Side chains at the interface of a minibinder and an AsnC family regulator

The surface this binder covers has a helix bearing acidic and nonpolar side chains, a strand with exposed backbone, and the loop that follows it. It belongs to our target, an AsnC family transcriptional regulator from Rhodobacterales. All structures and binding effects here are computed, not measured.

Target sequence: MTMDELDQKILGLLSADARISLATMARRLRVARSTAQARLERLETNGVIAGYTVKLGEAAKAARLRATVLLEIDLRVQAAILQKLRTLPEIERIVTSSGRIDLMLQIAANSTPQLDKVLDVIGEIPGVRDSESLIHLTTKLDRAV

Starting binder, a helical protein of 76 residues: DMHRLRALERRAAIAEARADTPGEHLYVMLIKRALKEARIKLNRADRSSSGRYRRRMRRKARREFRTARRVLRKVE

Each variant is made from the running best, initially the starting binder, and replaces it only if predicted to bind better.

Problem: Would the Arg44Trp variant be a stronger or a weaker candidate for binding the target?

Solution: Neither; it is predicted to be equivalent. On the binder's second helix, Arg44 forms a salt bridge with target Asp130 and a hydrogen bond to the backbone of target Arg129. Tryptophan instead rests against those residues and Ser131, apparently an even trade.

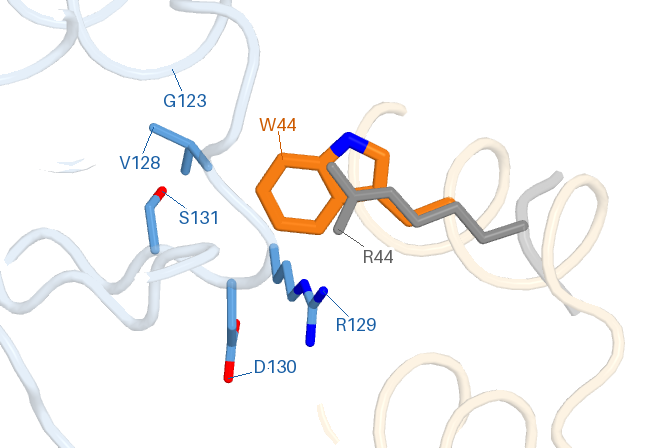
Arg44Trp near target Arg129, Asp130 and Ser131, with the old side chain gray, the new one orange and target residues blue. Here and below, any dashes link polar atoms that lie close in one sampled model; the text follows the consensus of the predictions, so the two can differ.

Problem: How does binding shift, if at all, with Tyr27Ile?

Solution: The prediction shifts downward. Tyr27, on the binder's second helix, lies against target Leu137. Isoleucine may cover that leucine less well than a broad ring, but the variant cannot be placed reliably, so its contacts are unknown.

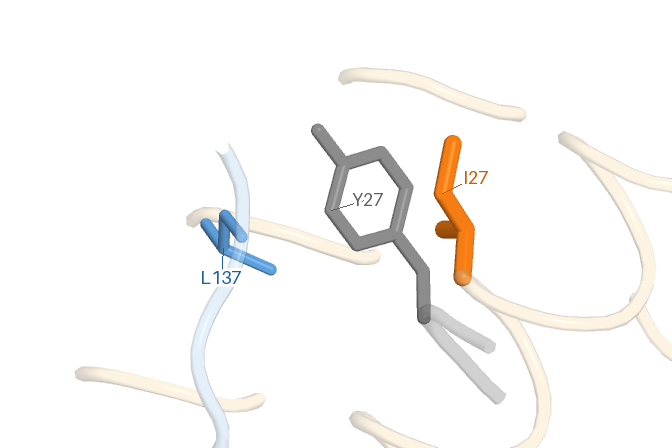
Tyr27Ile with target Leu137.

Problem: Met29Phe would impair recognition of the target. True?

Solution: Not true; predicted recognition improves greatly, and this becomes the running best. Both side chains reach from the second helix to target Thr112, Leu115, Asp116 and Ile135, but the rigid ring probably fills this patch better. Elsewhere, binder Lys36 gains a salt bridge to target Asp116, binder Tyr53 a hydrogen bond to the target's Arg129 backbone, and binder Met57 contact with target Asp130.

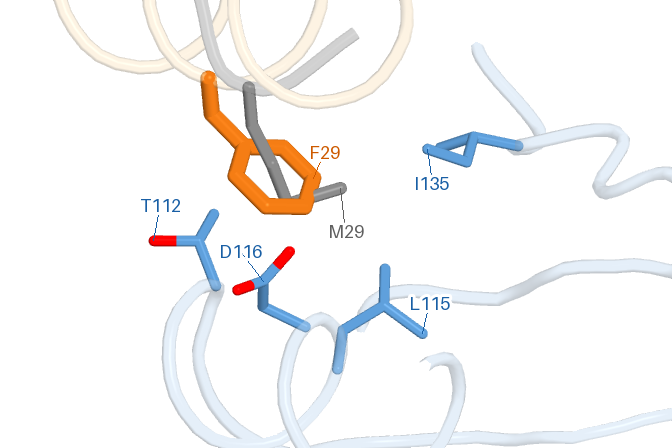
Met29Phe among target Thr112, Leu115, Asp116 and Ile135.

Problem: Is binding diminished in the Glu64Leu variant?

Solution: No; predicted binding is enhanced, and Leu64 is carried forward with Phe29. Neither side chain at this third-helix position touches the target steadily, so the effect may be indirect. Binder Glu37 gains hydrogen bonds to target Ser133, and binder Lys60 a salt bridge to target Glu72.

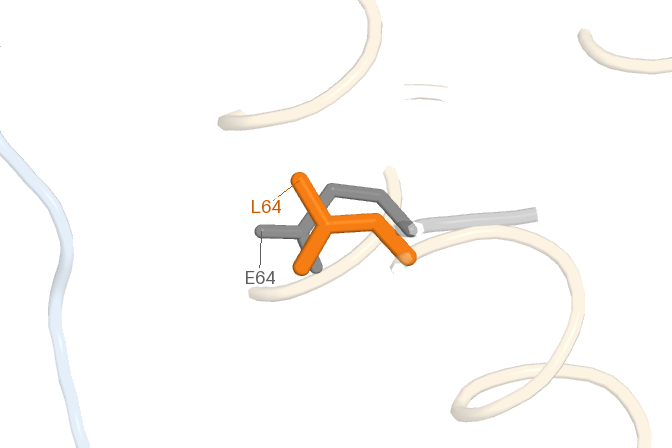
Glu64Leu, with no target residue close enough to draw.

Problem: True or false: compared with the running best, Arg33His changes binding very little.

Solution: False; predicted binding deteriorates sharply. Arg33, on the binder's second helix, pairs with target Asp116 and Asp120 while leaning on Leu119. Histidine touches target Leu119, Ser133 and Ile135 but, being shorter and mostly neutral, forfeits the salt bridges, which likely explains the drop.

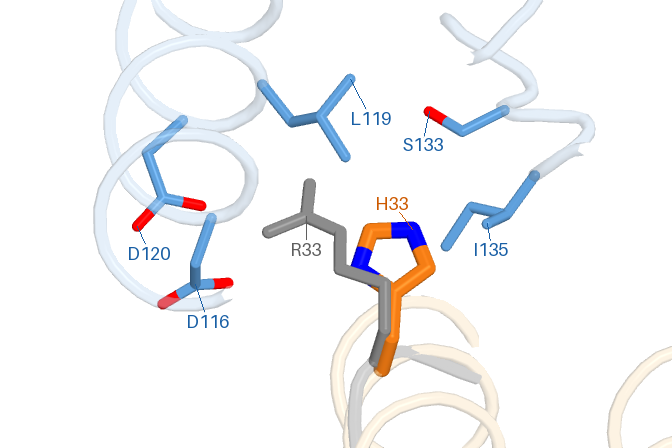
Arg33His with target Asp116, Leu119, Asp120, Ser133 and Ile135.

Problem: Rank Met57Asn against the running best: which binds more strongly?

Solution: Neither; they are modelled as equivalent. This third-helix position loses its contact with target Asp130, and binder Tyr53 loses its hydrogen bond to the target backbone. Both interactions seem dispensable.

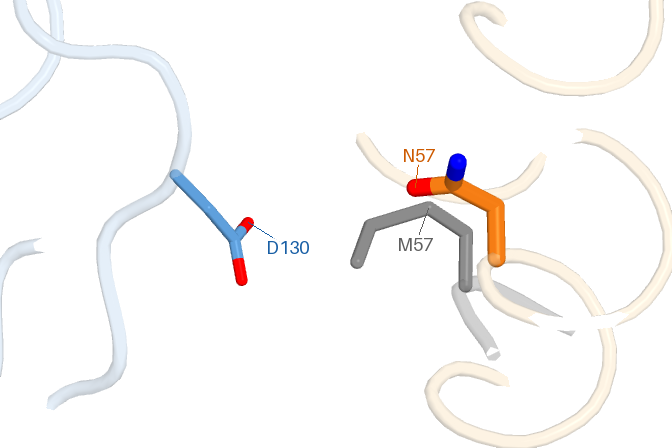
Met57Asn with target Asp130.

Problem: Would Arg33Tyr make a stronger or a weaker candidate?

Solution: Far weaker, by prediction. Tyrosine contacts target Leu119, Ser133 and Ile135 and hydrogen-bonds to that serine, while binder Glu37 loses its own bonds to it. As with histidine, added packing apparently cannot replace a positive charge beside target Asp116 and Asp120.

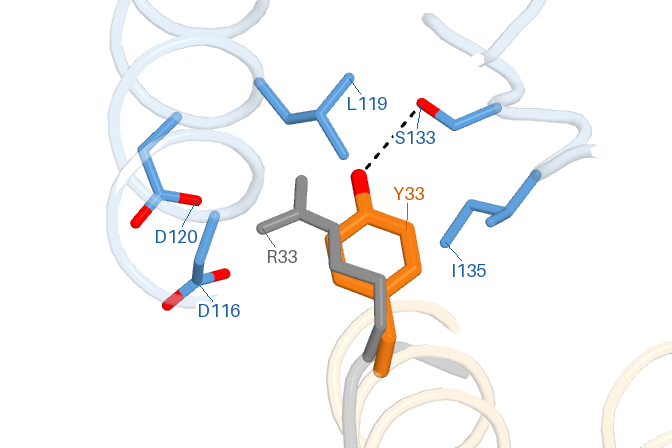
Arg33Tyr with target Asp116, Leu119, Asp120, Ser133 and Ile135.

Problem: Can you tell me how binding shifts, if at all, with Phe29Ser?

Solution: Computed binding falls steeply. Serine keeps the contact with target Thr112 but gives up Leu115, Asp116 and Ile135. So small and polar a side chain presumably leaves this largely nonpolar patch unfilled.

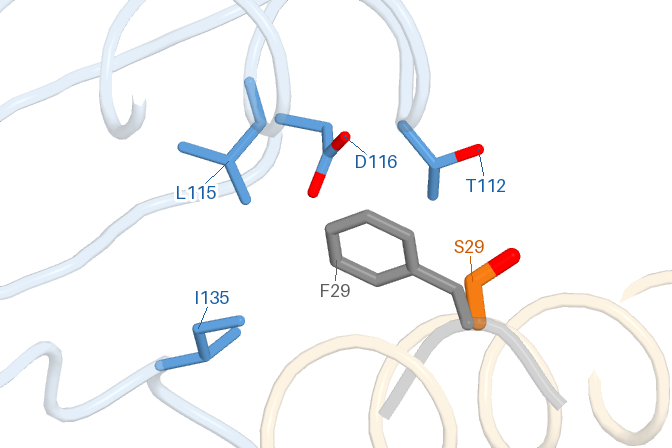
Phe29Ser with target Thr112, Leu115, Asp116 and Ile135.

Problem: Lys74Tyr would impair recognition of the target. True?

Solution: Not true; predicted recognition stays steady. Neither lysine nor tyrosine makes lasting contact with the target from this spot near the end of the binder's third helix.

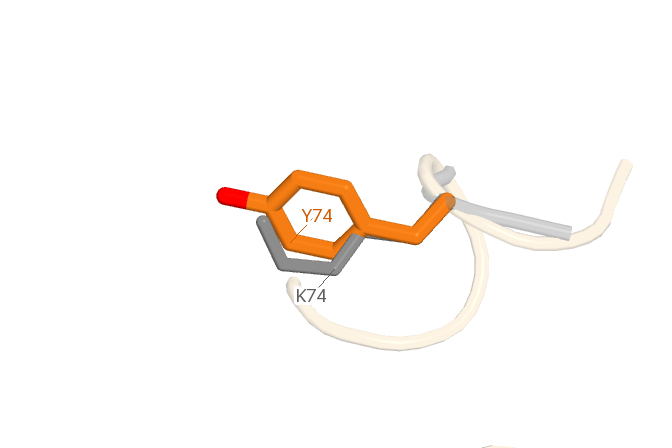
Lys74Tyr, with no target residue near enough to show.

Problem: Is binding diminished in the Phe29Ile variant?

Solution: Yes, it is predicted to be. Isoleucine keeps target Thr112 and picks up Leu65, but loses Leu115, Asp116 and Ile135. Being hydrophobic seems insufficient here: a short, branched side chain lacks the ring's reach.

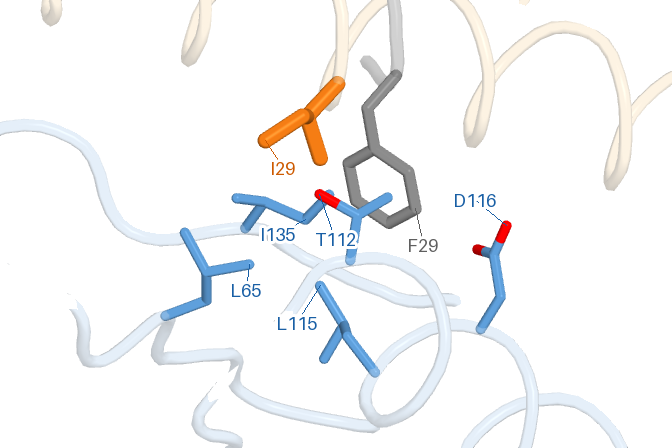
Phe29Ile with target Leu65, Thr112, Leu115, Asp116 and Ile135.

Problem: True or false: compared with the running best, Arg56Tyr changes binding very little.

Solution: True, as modelled. On the binder's third helix, Arg56 forms a salt bridge with target Glu72 but sits near the like charge of target Arg100. Tyrosine touches and hydrogen-bonds to both, plausibly offsetting the lost charge pair.

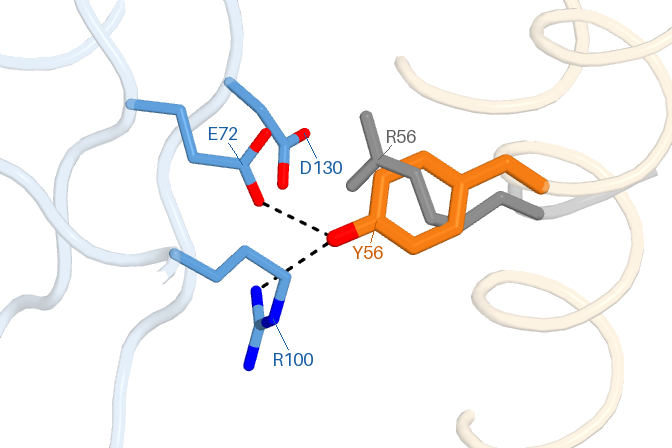
Arg56Tyr with target Glu72, Arg100 and Asp130.

Problem: Which binds more strongly, Glu37Met or the running best?

Solution: The running best is predicted to. Glu37, on the binder's second helix, hydrogen-bonds to the backbone and side chain of target Ser133. Methionine only grazes target Ser131, suggesting that this stretch of strand needs a polar partner.

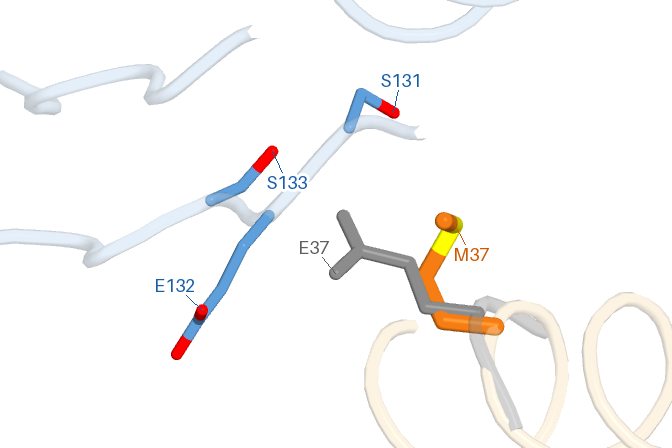
Glu37Met with target Ser131, Glu132 and Ser133.

Problem: Would Lys36Asn be a stronger or a weaker candidate?

Solution: It is expected to be weaker. From the binder's second helix, Lys36 makes salt bridges to target Asp116 and Asp120. Neutral asparagine manages only a hydrogen bond to Asp120, again suggesting that these aspartates favor a long, positive side chain.

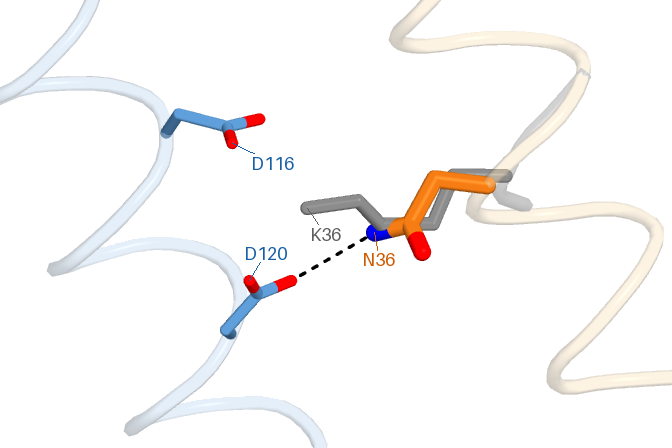
Lys36Asn with target Asp116 and Asp120.

Problem: How does binding shift, if at all, with Leu30Ala?

Solution: Predicted binding shifts upward, and Ala30 joins Phe29 and Leu64 in the running best. Alanine, like leucine, touches target Ile135, and its second-helix neighbors Leu26 and Tyr27 now meet target Leu137. The smaller side chain may let the helix settle more snugly.

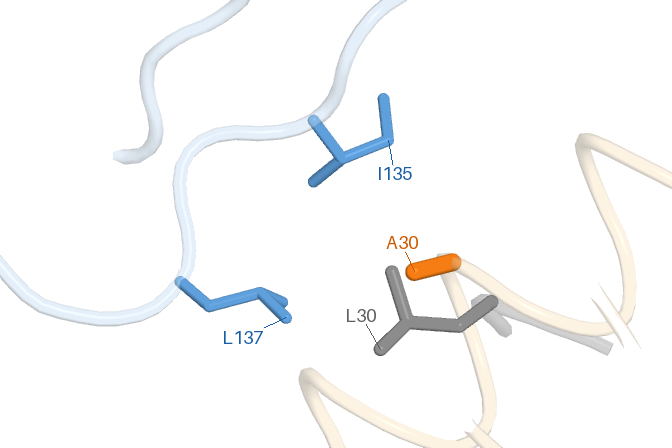
Leu30Ala with target Ile135 and Leu137.

Problem: Ser50Asp would impair recognition of the target. True?

Solution: Not true; computed recognition holds about level. This position lies in a binder loop, where neither serine nor aspartate engages the target consistently.

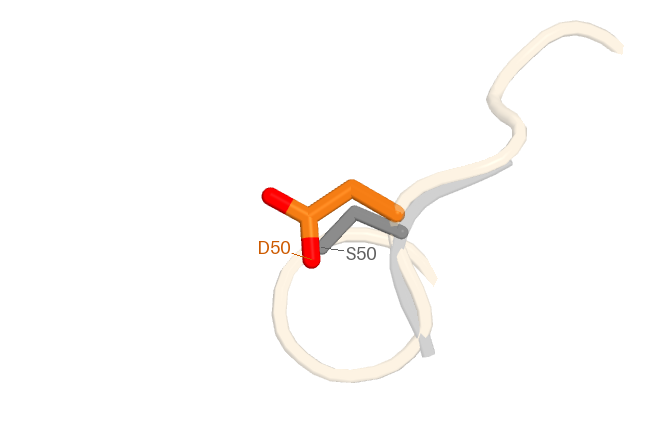
Ser50Asp, with no target residue within drawing range.

Problem: Is binding diminished in the Arg4Thr variant?

Solution: No, predicted binding is about the same. The mutation removes a charge from the binder's first helix, at a position without stable target contact before or after.

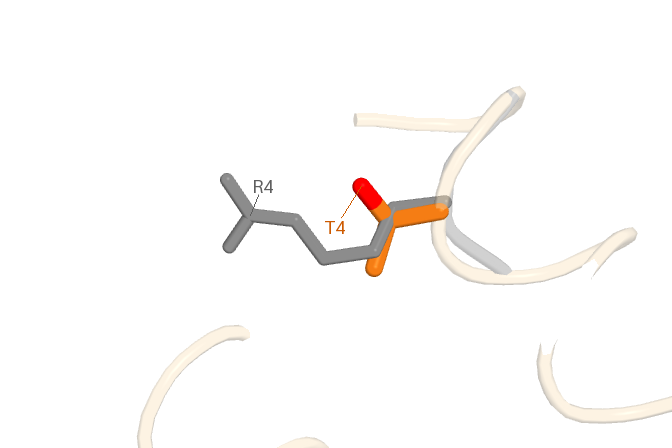
Arg4Thr, with no target residue close enough to appear.

Problem: True or false: compared with the running best, Lys41Arg changes binding very little.

Solution: True, by prediction. From the second helix, either positive side chain pairs with target Asp130 and hydrogen-bonds to the backbone of target Ser131. Binder Arg44 loses its bond to the target's Arg129 backbone at little apparent cost.

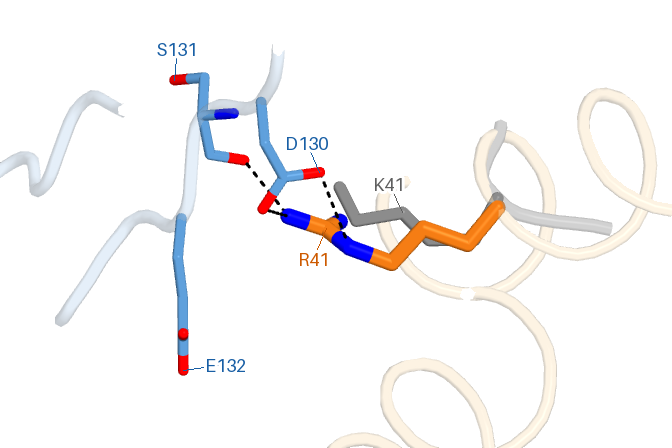
Lys41Arg with target Asp130, Ser131 and Glu132.

Problem: Rank Leu26Thr against the running best: which binds more strongly?

Solution: Neither; the predictions look equivalent. Leucine on the binder's second helix touches target Leu137, whereas threonine touches target Leu65, so one contact may make up for the other.

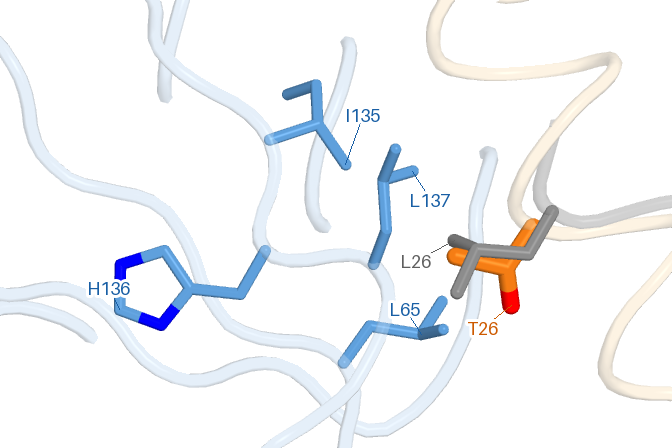
Leu26Thr with target Leu65, Ile135, His136 and Leu137.

The best design overall is Met29Phe/Leu30Ala/Glu64Leu. It is predicted to bind far better than the start, with a confidently modelled interface.

Final sequence: DMHRLRALERRAAIAEARADTPGEHLYVFAIKRALKEARIKLNRADRSSSGRYRRRMRRKARRLFRTARRVLRKVE

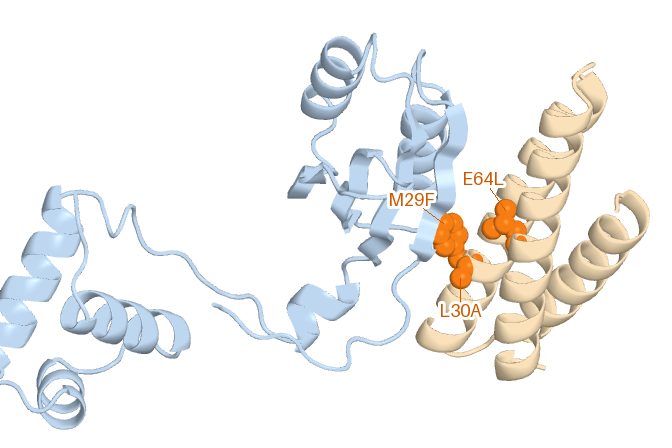
The final complex, with the target pale blue, the binder pale orange and the side chains that differ from the start as orange spheres.

What, then, does this target want? The predictions favor an interface carried by the binder's second helix. Position 29 does best with phenylalanine against target Thr112, Leu115, Asp116 and Ile135. Beside it, small alanine is preferred to leucine at 30, and tyrosine to isoleucine at 27, facing target Leu137. Long, positive side chains at binder positions 33 and 36 suit target Asp116 and Asp120, while glutamate at 37 supplies hydrogen bonds to target Ser133. Leucine is favored over glutamate at binder position 64, though no direct contact explains why.

The predictions tolerate the mutations tried at binder positions 26, 41, 44, 56 and 57, and those away from the target at 4, 50 and 74. They argue against a small or short, branched side chain at 29, against removing the positive charge at 33 or 36, and against giving up hydrogen bonding at 37.